Biochemist: The target is a ParB/Sulfiredoxin domain-containing protein from Bacteroidales.

Target sequence: MSIPLEKIDLPIELITPDLAKQYLKKNSSCNKVLDECKVNFIIERIISGKWDSNGDAIYFDHGDVLVNGQHRMHAIIRSGIPLYIRVFRMPTEE

Starting minibinder: GEELRRRLERFLRTLDDVSPRVQEVVREIGENPDALLDEEAVLRHVRRVSSPEEVRQALTLLLGFFYEVNPDPRARREAERVARRAYRRYKRAQ

Structural biologist: All structures and binding effects here are computed rather than measured, so they may be mistaken.

Biochemist: The first trial makes Asp16→Asn and Leu61→Trp in the binder. What do the original residues touch?

Structural biologist: Asp16, in a loop, hydrogen-bonds to target His71 and, through its backbone, to Asn68. Leu61, in helix 5, rests against target Tyr59. Predicted binding is greatly reduced, and no reliable bound arrangement emerges. Either the lost charge or the bulky indole could be responsible.

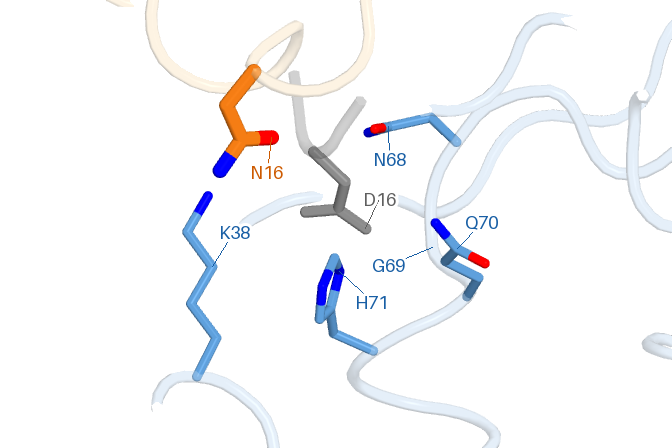
Binder Asp16→Asn near target Asn68 and His71, with the old side chain gray, the new one orange and target residues blue. Each close-up shows one of several predicted models, with close polar atoms joined by dashes; some don't hold up in repeat predictions, and the text doesn't count them.

Biochemist: What about Gln57→Leu with Leu63→Ser, both in helix 5?

Structural biologist: Gln57 contacts target Cys30 and Val67, hydrogen-bonding to Asn31 and the Val67 backbone. Leu63 lies against target Phe88 and Met90. Predicted binding is essentially unchanged. Leu57 keeps only the Val67 packing, while Ser63 retains both neighbours, so the glutamine's hydrogen bonds appear dispensable here.

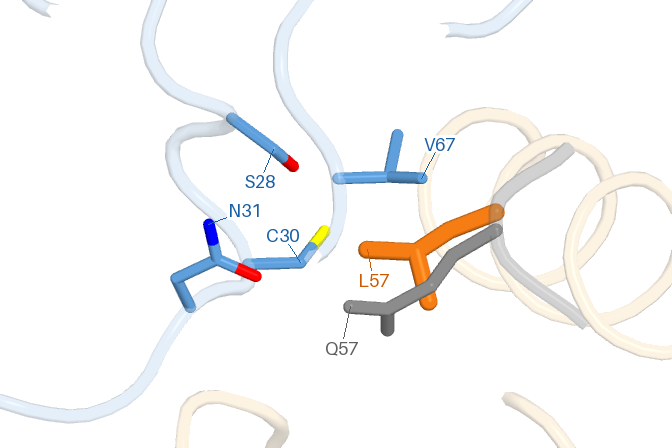
Binder Gln57→Leu beside target Cys30, Asn31 and Val67.

Biochemist: And Thr14→Ser, in helix 1?

Structural biologist: Thr14 touches target Asp56, and its backbone bonds to Asn68. This improves predicted binding, so Ser14 enters the working design. Serine still meets Asp56, but the backbone bond is absent. The contacts don't explain the gain.

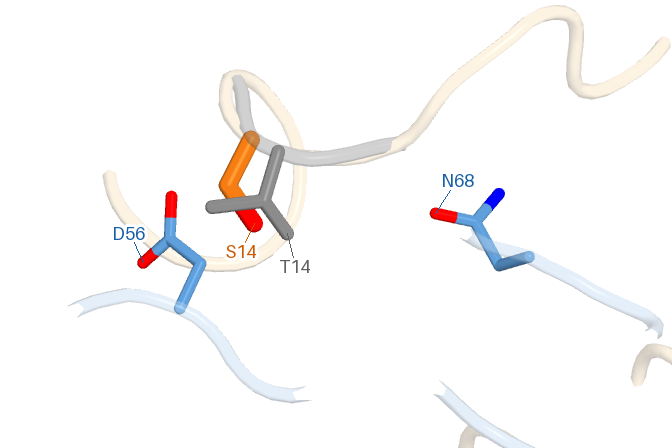
Binder Thr14→Ser with target Asp56 and Asn68.

Biochemist: What happens with Leu61→Val and Glu80→Val?

Structural biologist: Leu61 sits against target Tyr59, and Glu80, in helix 6, against target Pro91. Predicted binding stays about level, and neither is kept. Each valine preserves the existing contact, suggesting that a small hydrophobic group suffices at both places.

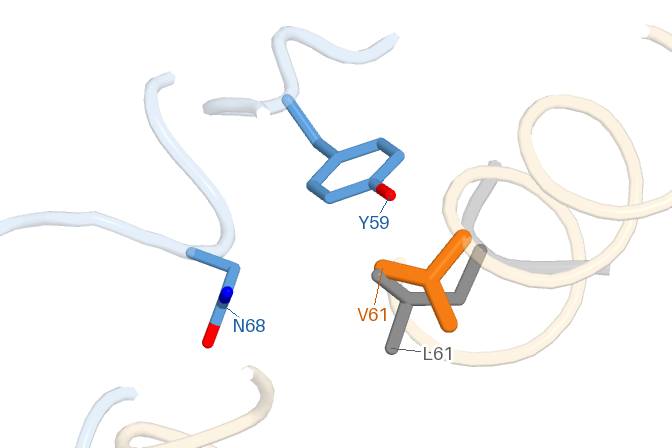
Binder Leu61→Val near target Tyr59 and Asn68.

Biochemist: How does Val69→Ile fare?

Structural biologist: Val69, in helix 5, has no persistent contact with the target. There is no real change in predicted binding. Isoleucine makes no lasting contact either, so its extra carbon probably has nothing to engage.

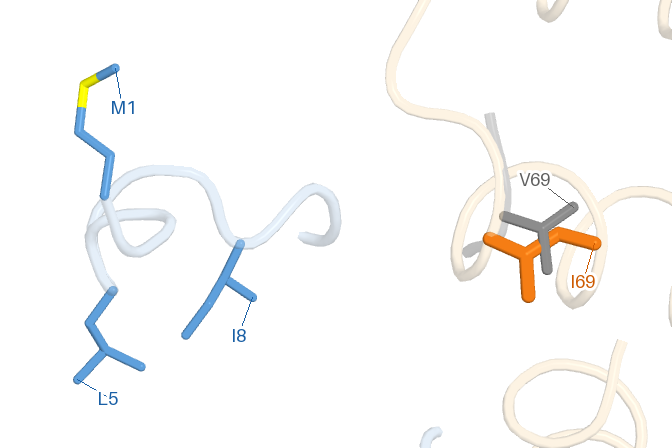
Binder Val69→Ile with target Met1, Leu5 and Ile8.

Biochemist: Suppose helix 5 takes Glu54→Tyr and Glu68→Met.

Structural biologist: Glu54 touches target Cys30, and Glu68 forms a salt bridge with target Arg86. The pair leaves predicted binding about the same. Tyr54 stays on Cys30, while Met68 settles against target Ile8 and Tyr59. Hydrophobic packing may make up for the lost bridge.

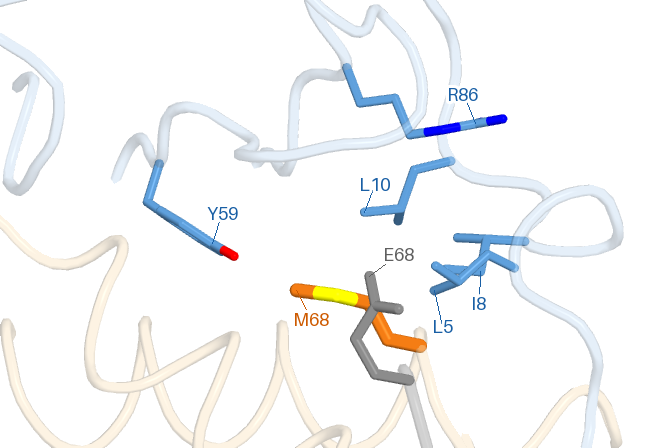
Binder Glu68→Met among target Ile8, Tyr59 and Arg86.

Biochemist: What of Gln57→Tyr with Leu63→Ile?

Structural biologist: Gln57 lies along target Cys30 and Val67, bonding to the latter's backbone, and Leu63 meets target Phe88 and Met90. Predicted binding is effectively unchanged. Tyr57 spreads toward target Ser28 and hydrogen-bonds to Asn31 and the Asn68 backbone, while Ile63 keeps leucine's partners. Binder Asp16 loses target His71, however, so gains and losses may cancel.

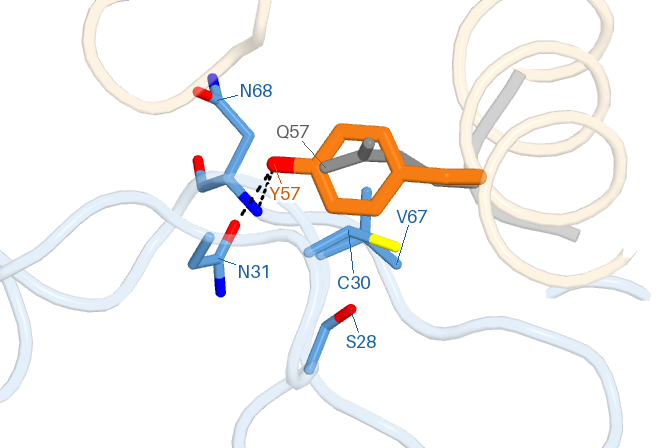
Binder Gln57→Tyr amid target Ser28, Cys30, Asn31, Val67 and Asn68.

Biochemist: Next come Glu53→Asp and Leu61→Glu.

Structural biologist: Glu53, in helix 5, only grazes target Ser29 and Cys30, whereas Leu61 leans on target Tyr59. Predicted binding is sharply reduced, with no dependable model of the complex. Burying a carboxylate against an aromatic ring is the likelier cause, though the two substitutions aren't separated.

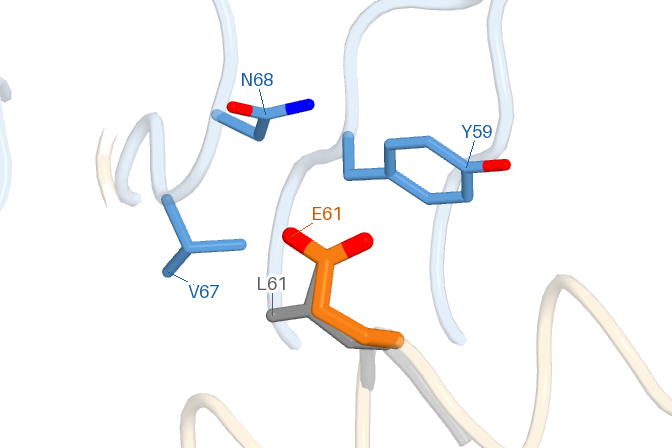
Binder Leu61→Glu near target Tyr59, Val67 and Asn68.

Biochemist: And Glu68→Gln with Tyr87→Glu?

Structural biologist: Glu68 has its salt bridge to target Arg86, and Tyr87, in helix 6, brushes target His62. Predicted binding is improved, and both join the working design. Gln68 contacts target Ile8 and Leu10 and hydrogen-bonds to Tyr59. Glu87 hydrogen-bonds to target His62, as does binder Arg56 now. A neutral amide may suit that hydrophobic patch, and a carboxylate the histidine, but the credit can't be divided.

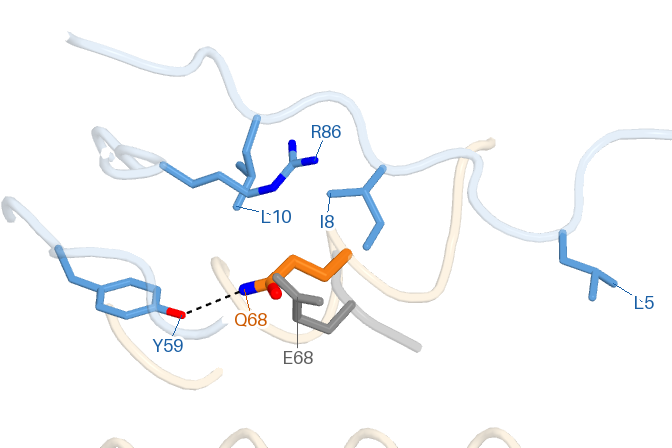
Binder Glu68→Gln with target Ile8, Leu10, Tyr59 and Arg86.

Biochemist: What do Phe11→Val and Leu61→Tyr do?

Structural biologist: Phe11, from helix 1, and Leu61 both press on target Tyr59, and Leu61 also reaches target Asn68. The result is a large reduction in predicted binding. Val11 scarcely reaches Tyr59. Tyr61 bonds to the target's Val67 backbone, which binder Gln57 no longer does, and binder Arg76 loses its salt bridge to target Asp9. Shrinking one side chain while enlarging the other probably spoils the fit around Tyr59.

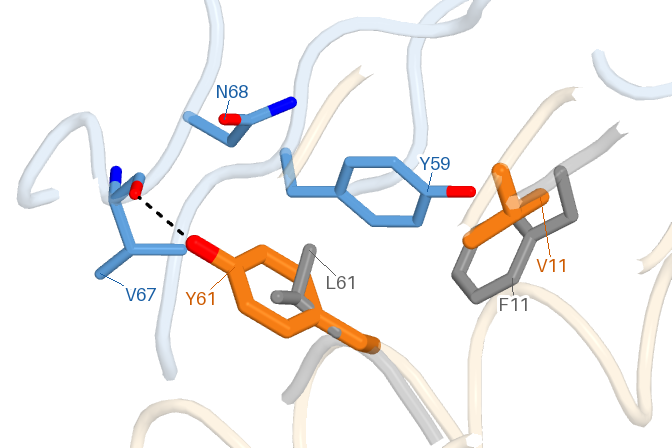
Binder Leu61→Tyr and Phe11→Val around target Tyr59, Val67 and Asn68.

Biochemist: How about Gln57→Trp with Glu87→Ser?

Structural biologist: Gln57 hydrogen-bonds to target Asn31 and the Val67 backbone, and Glu87 to target His62. Predicted binding is much reduced. Trp57 contacts Cys30 and Val67 without those bonds, and Ser87 loses its hold on the target. Leucine gave up the same bonds at 57 in a tolerated pair, so indole bulk or the lost His62 bond seems a better explanation.

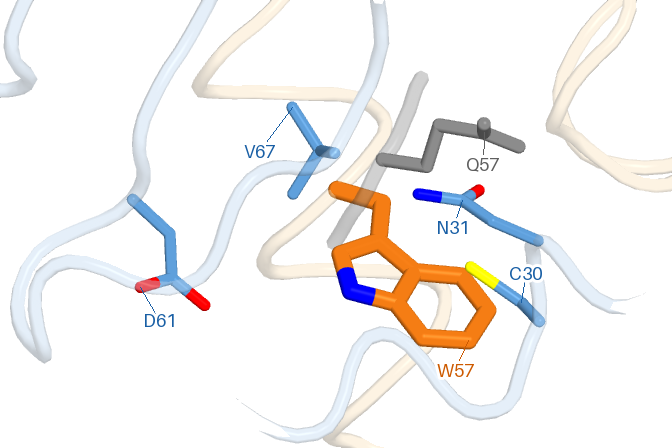
Binder Gln57→Trp beside target Cys30, Asn31 and Val67.

Biochemist: Then Glu53→Ala and Leu63→Tyr?

Structural biologist: In the working design, Glu53 touches target Cys30, and Leu63 touches target Phe88 and Met90. Together they improve predicted binding and are carried forward. Both keep the same partners, while binder Asp17 gains a backbone-to-backbone hydrogen bond with target Lys32. A ring may cover Phe88 and Met90 better, or shedding a charge near Cys30 may help.

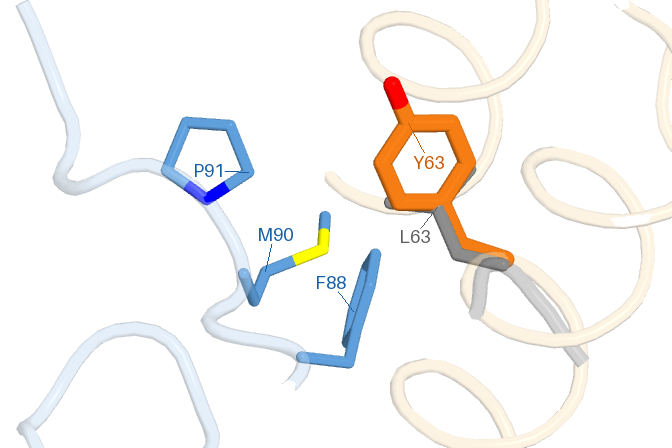
Binder Leu63→Tyr against target Phe88, Met90 and Pro91.

Biochemist: What does Gly64→Asp do, in helix 5?

Structural biologist: Gly64 is only just in contact with target Tyr59 and Phe88. Predicted binding is greatly reduced by this single substitution. Aspartate touches both rings and hydrogen-bonds to Tyr59, but binder Tyr67 loses target Leu10 and Phe88, and binder Gln68 loses Leu10. A charge wedged between aromatics probably costs more than one hydrogen bond repays.

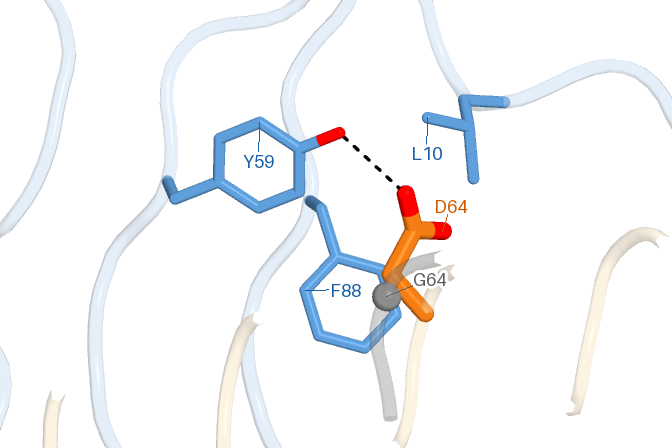
Binder Gly64→Asp with target Leu10, Tyr59 and Phe88.

Biochemist: And Leu15→Ala with Gly64→Met?

Structural biologist: Leu15, in the loop, skims target Asn68, as Gly64 skims target Tyr59 and Phe88. This pair reduces predicted binding. Met64 meets both rings and Ala15 makes only faint contact, while binder Asp16 loses target His71 and binder Thr60 loses target Val67. Methionine may be too long, or trimming Leu15 may unsettle the loop.

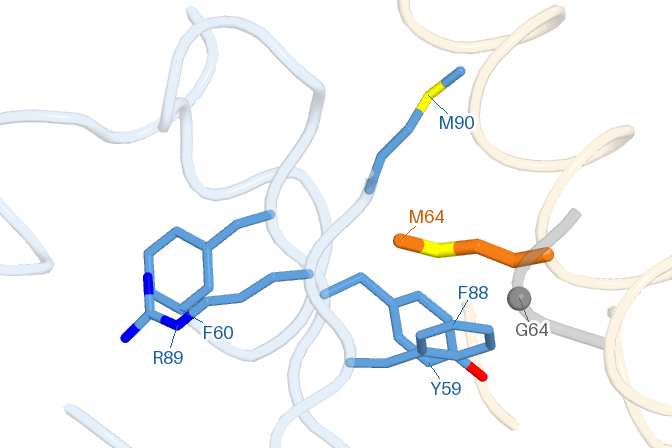
Binder Gly64→Met near target Tyr59, Phe88 and Met90.

Biochemist: What follows from Tyr63→Leu with Arg84→His?

Structural biologist: Tyr63 covers target Phe88 and Met90. Arg84, in helix 6, touches target Glu93 and bonds to the backbones of Pro91 and Thr92. Predicted binding holds roughly steady, and the working design stands. Leu63 keeps its partners; His84 drops the Thr92 bond but adds packing with target His62 and Met90. Both could be neutral, or their effects could offset.

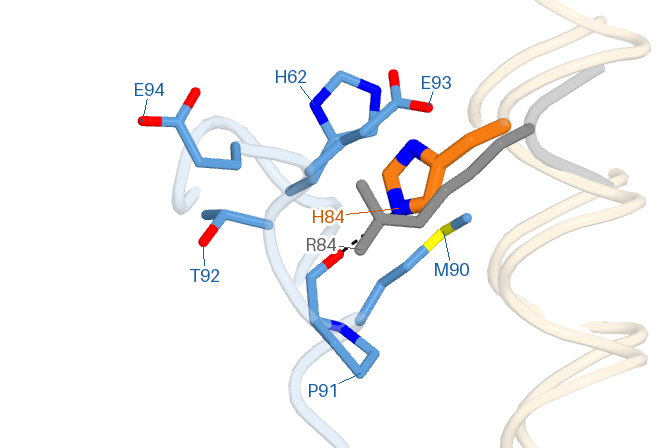
Binder Arg84→His among target His62, Met90, Pro91, Thr92 and Glu93.

Biochemist: And Gly64→Ala alone?

Structural biologist: Glycine offers just its glancing contact with target Tyr59 and Phe88. Predicted binding is practically unchanged, so alanine isn't adopted. Its methyl meets both rings, while binder Thr60 exchanges target Phe88 for Met90. There seems to be room for a small nonpolar group.

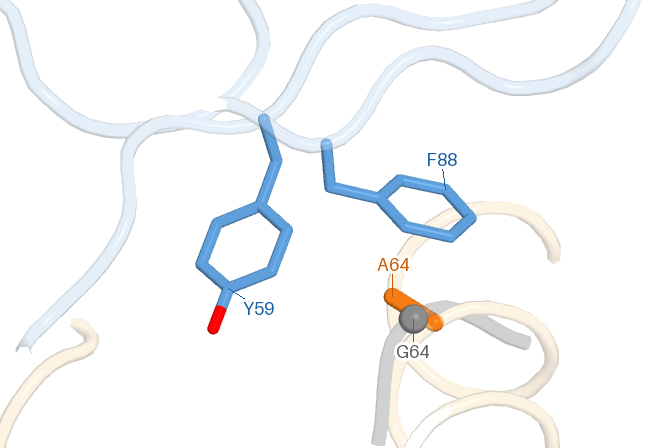
Binder Gly64→Ala beside target Tyr59 and Phe88.

Biochemist: What about Tyr67→Phe with Arg76→His?

Structural biologist: Tyr67, in helix 5, lies against target Leu10 and Phe88, and Arg76, in helix 6, pairs with target Asp9. No appreciable shift in predicted binding results. Phe67 adds target Ile8, while His76 loses the salt bridge and hardly reaches Ile8. Neither the hydroxyl nor the bridge looks essential.

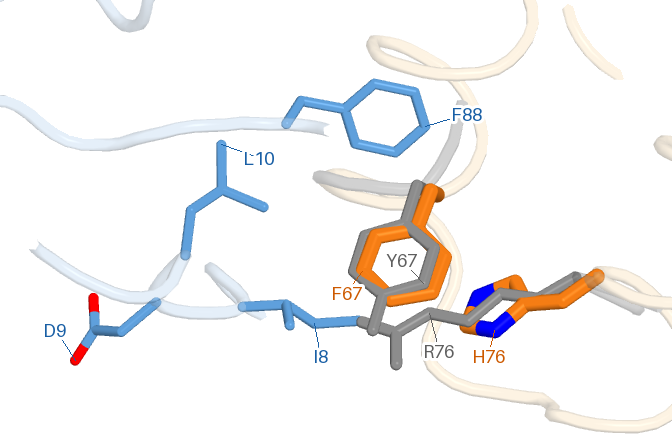
Binder Tyr67→Phe and Arg76→His with target Ile8, Asp9, Leu10 and Phe88.

Biochemist: And Gly64→Ala combined with Arg84→His?

Structural biologist: Gly64 sits lightly by target Tyr59 and Phe88, and Arg84 engages target Pro91, Thr92 and Glu93. Predicted binding is improved, and both are kept. Ala64 meets the two rings. His84 contacts target His62, Met90 and Glu93 and bonds to the Pro91 backbone, while binder Tyr63 gains Pro91. Alanine alone was neutral, so histidine probably contributes, perhaps needing Ala64 or Tyr63 alongside it.

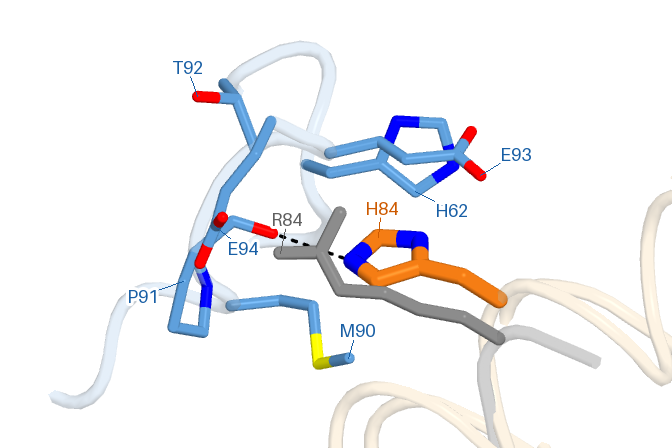
Binder Arg84→His with target His62, Met90, Pro91 and Glu93.

Biochemist: Which design is best overall?

Structural biologist: That one, with predicted binding greatly improved over the start and a confidently modelled interface. It carries Thr14→Ser, Glu53→Ala, Leu63→Tyr, Gly64→Ala, Glu68→Gln, Arg84→His and Tyr87→Glu.

Final sequence: GEELRRRLERFLRSLDDVSPRVQEVVREIGENPDALLDEEAVLRHVRRVSSPAEVRQALTLLYAFFYQVNPDPRARREAERVAHRAERRYKRAQ

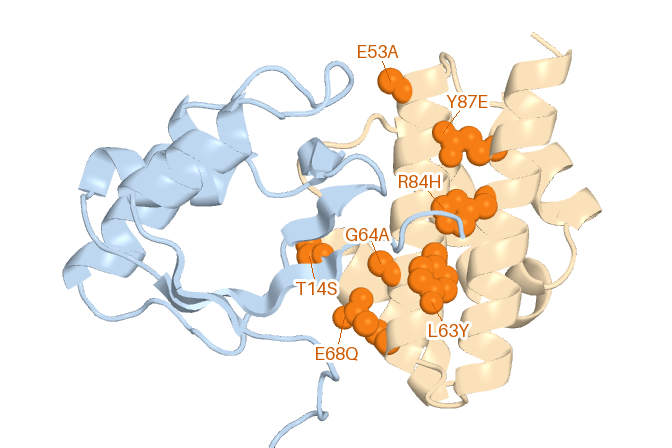
The whole final complex, with the target pale blue, the binder pale orange and side chains differing from the start as orange spheres.

Biochemist: So what does this target want from a binder?

Structural biologist: The predictions favor close, uncharged packing over the target's Tyr59, Phe88 and Met90. The binder supplies it with Phe11, a modest aliphatic residue at 61, alanine at 64 and rings at 63 and 67, although 63 tolerates smaller residues. Neutral Gln68 sits beside target Leu10.

Around that core they favor polar partners. Binder Ser14 meets target Asp56, and Asp16 and Asp17 hold the target's stretch from Asn68 to His71. Binder Arg56, His84 and Glu87 gather around target His62, with Arg56 also pairing with Asp61.

They disfavor aspartate at binder position 64 most clearly. On the evidence of paired substitutions, also avoid methionine there, a charge or large ring at 61, a smaller residue at 11 and tryptophan at 57. Extra contacts alone are no guarantee of better predicted binding.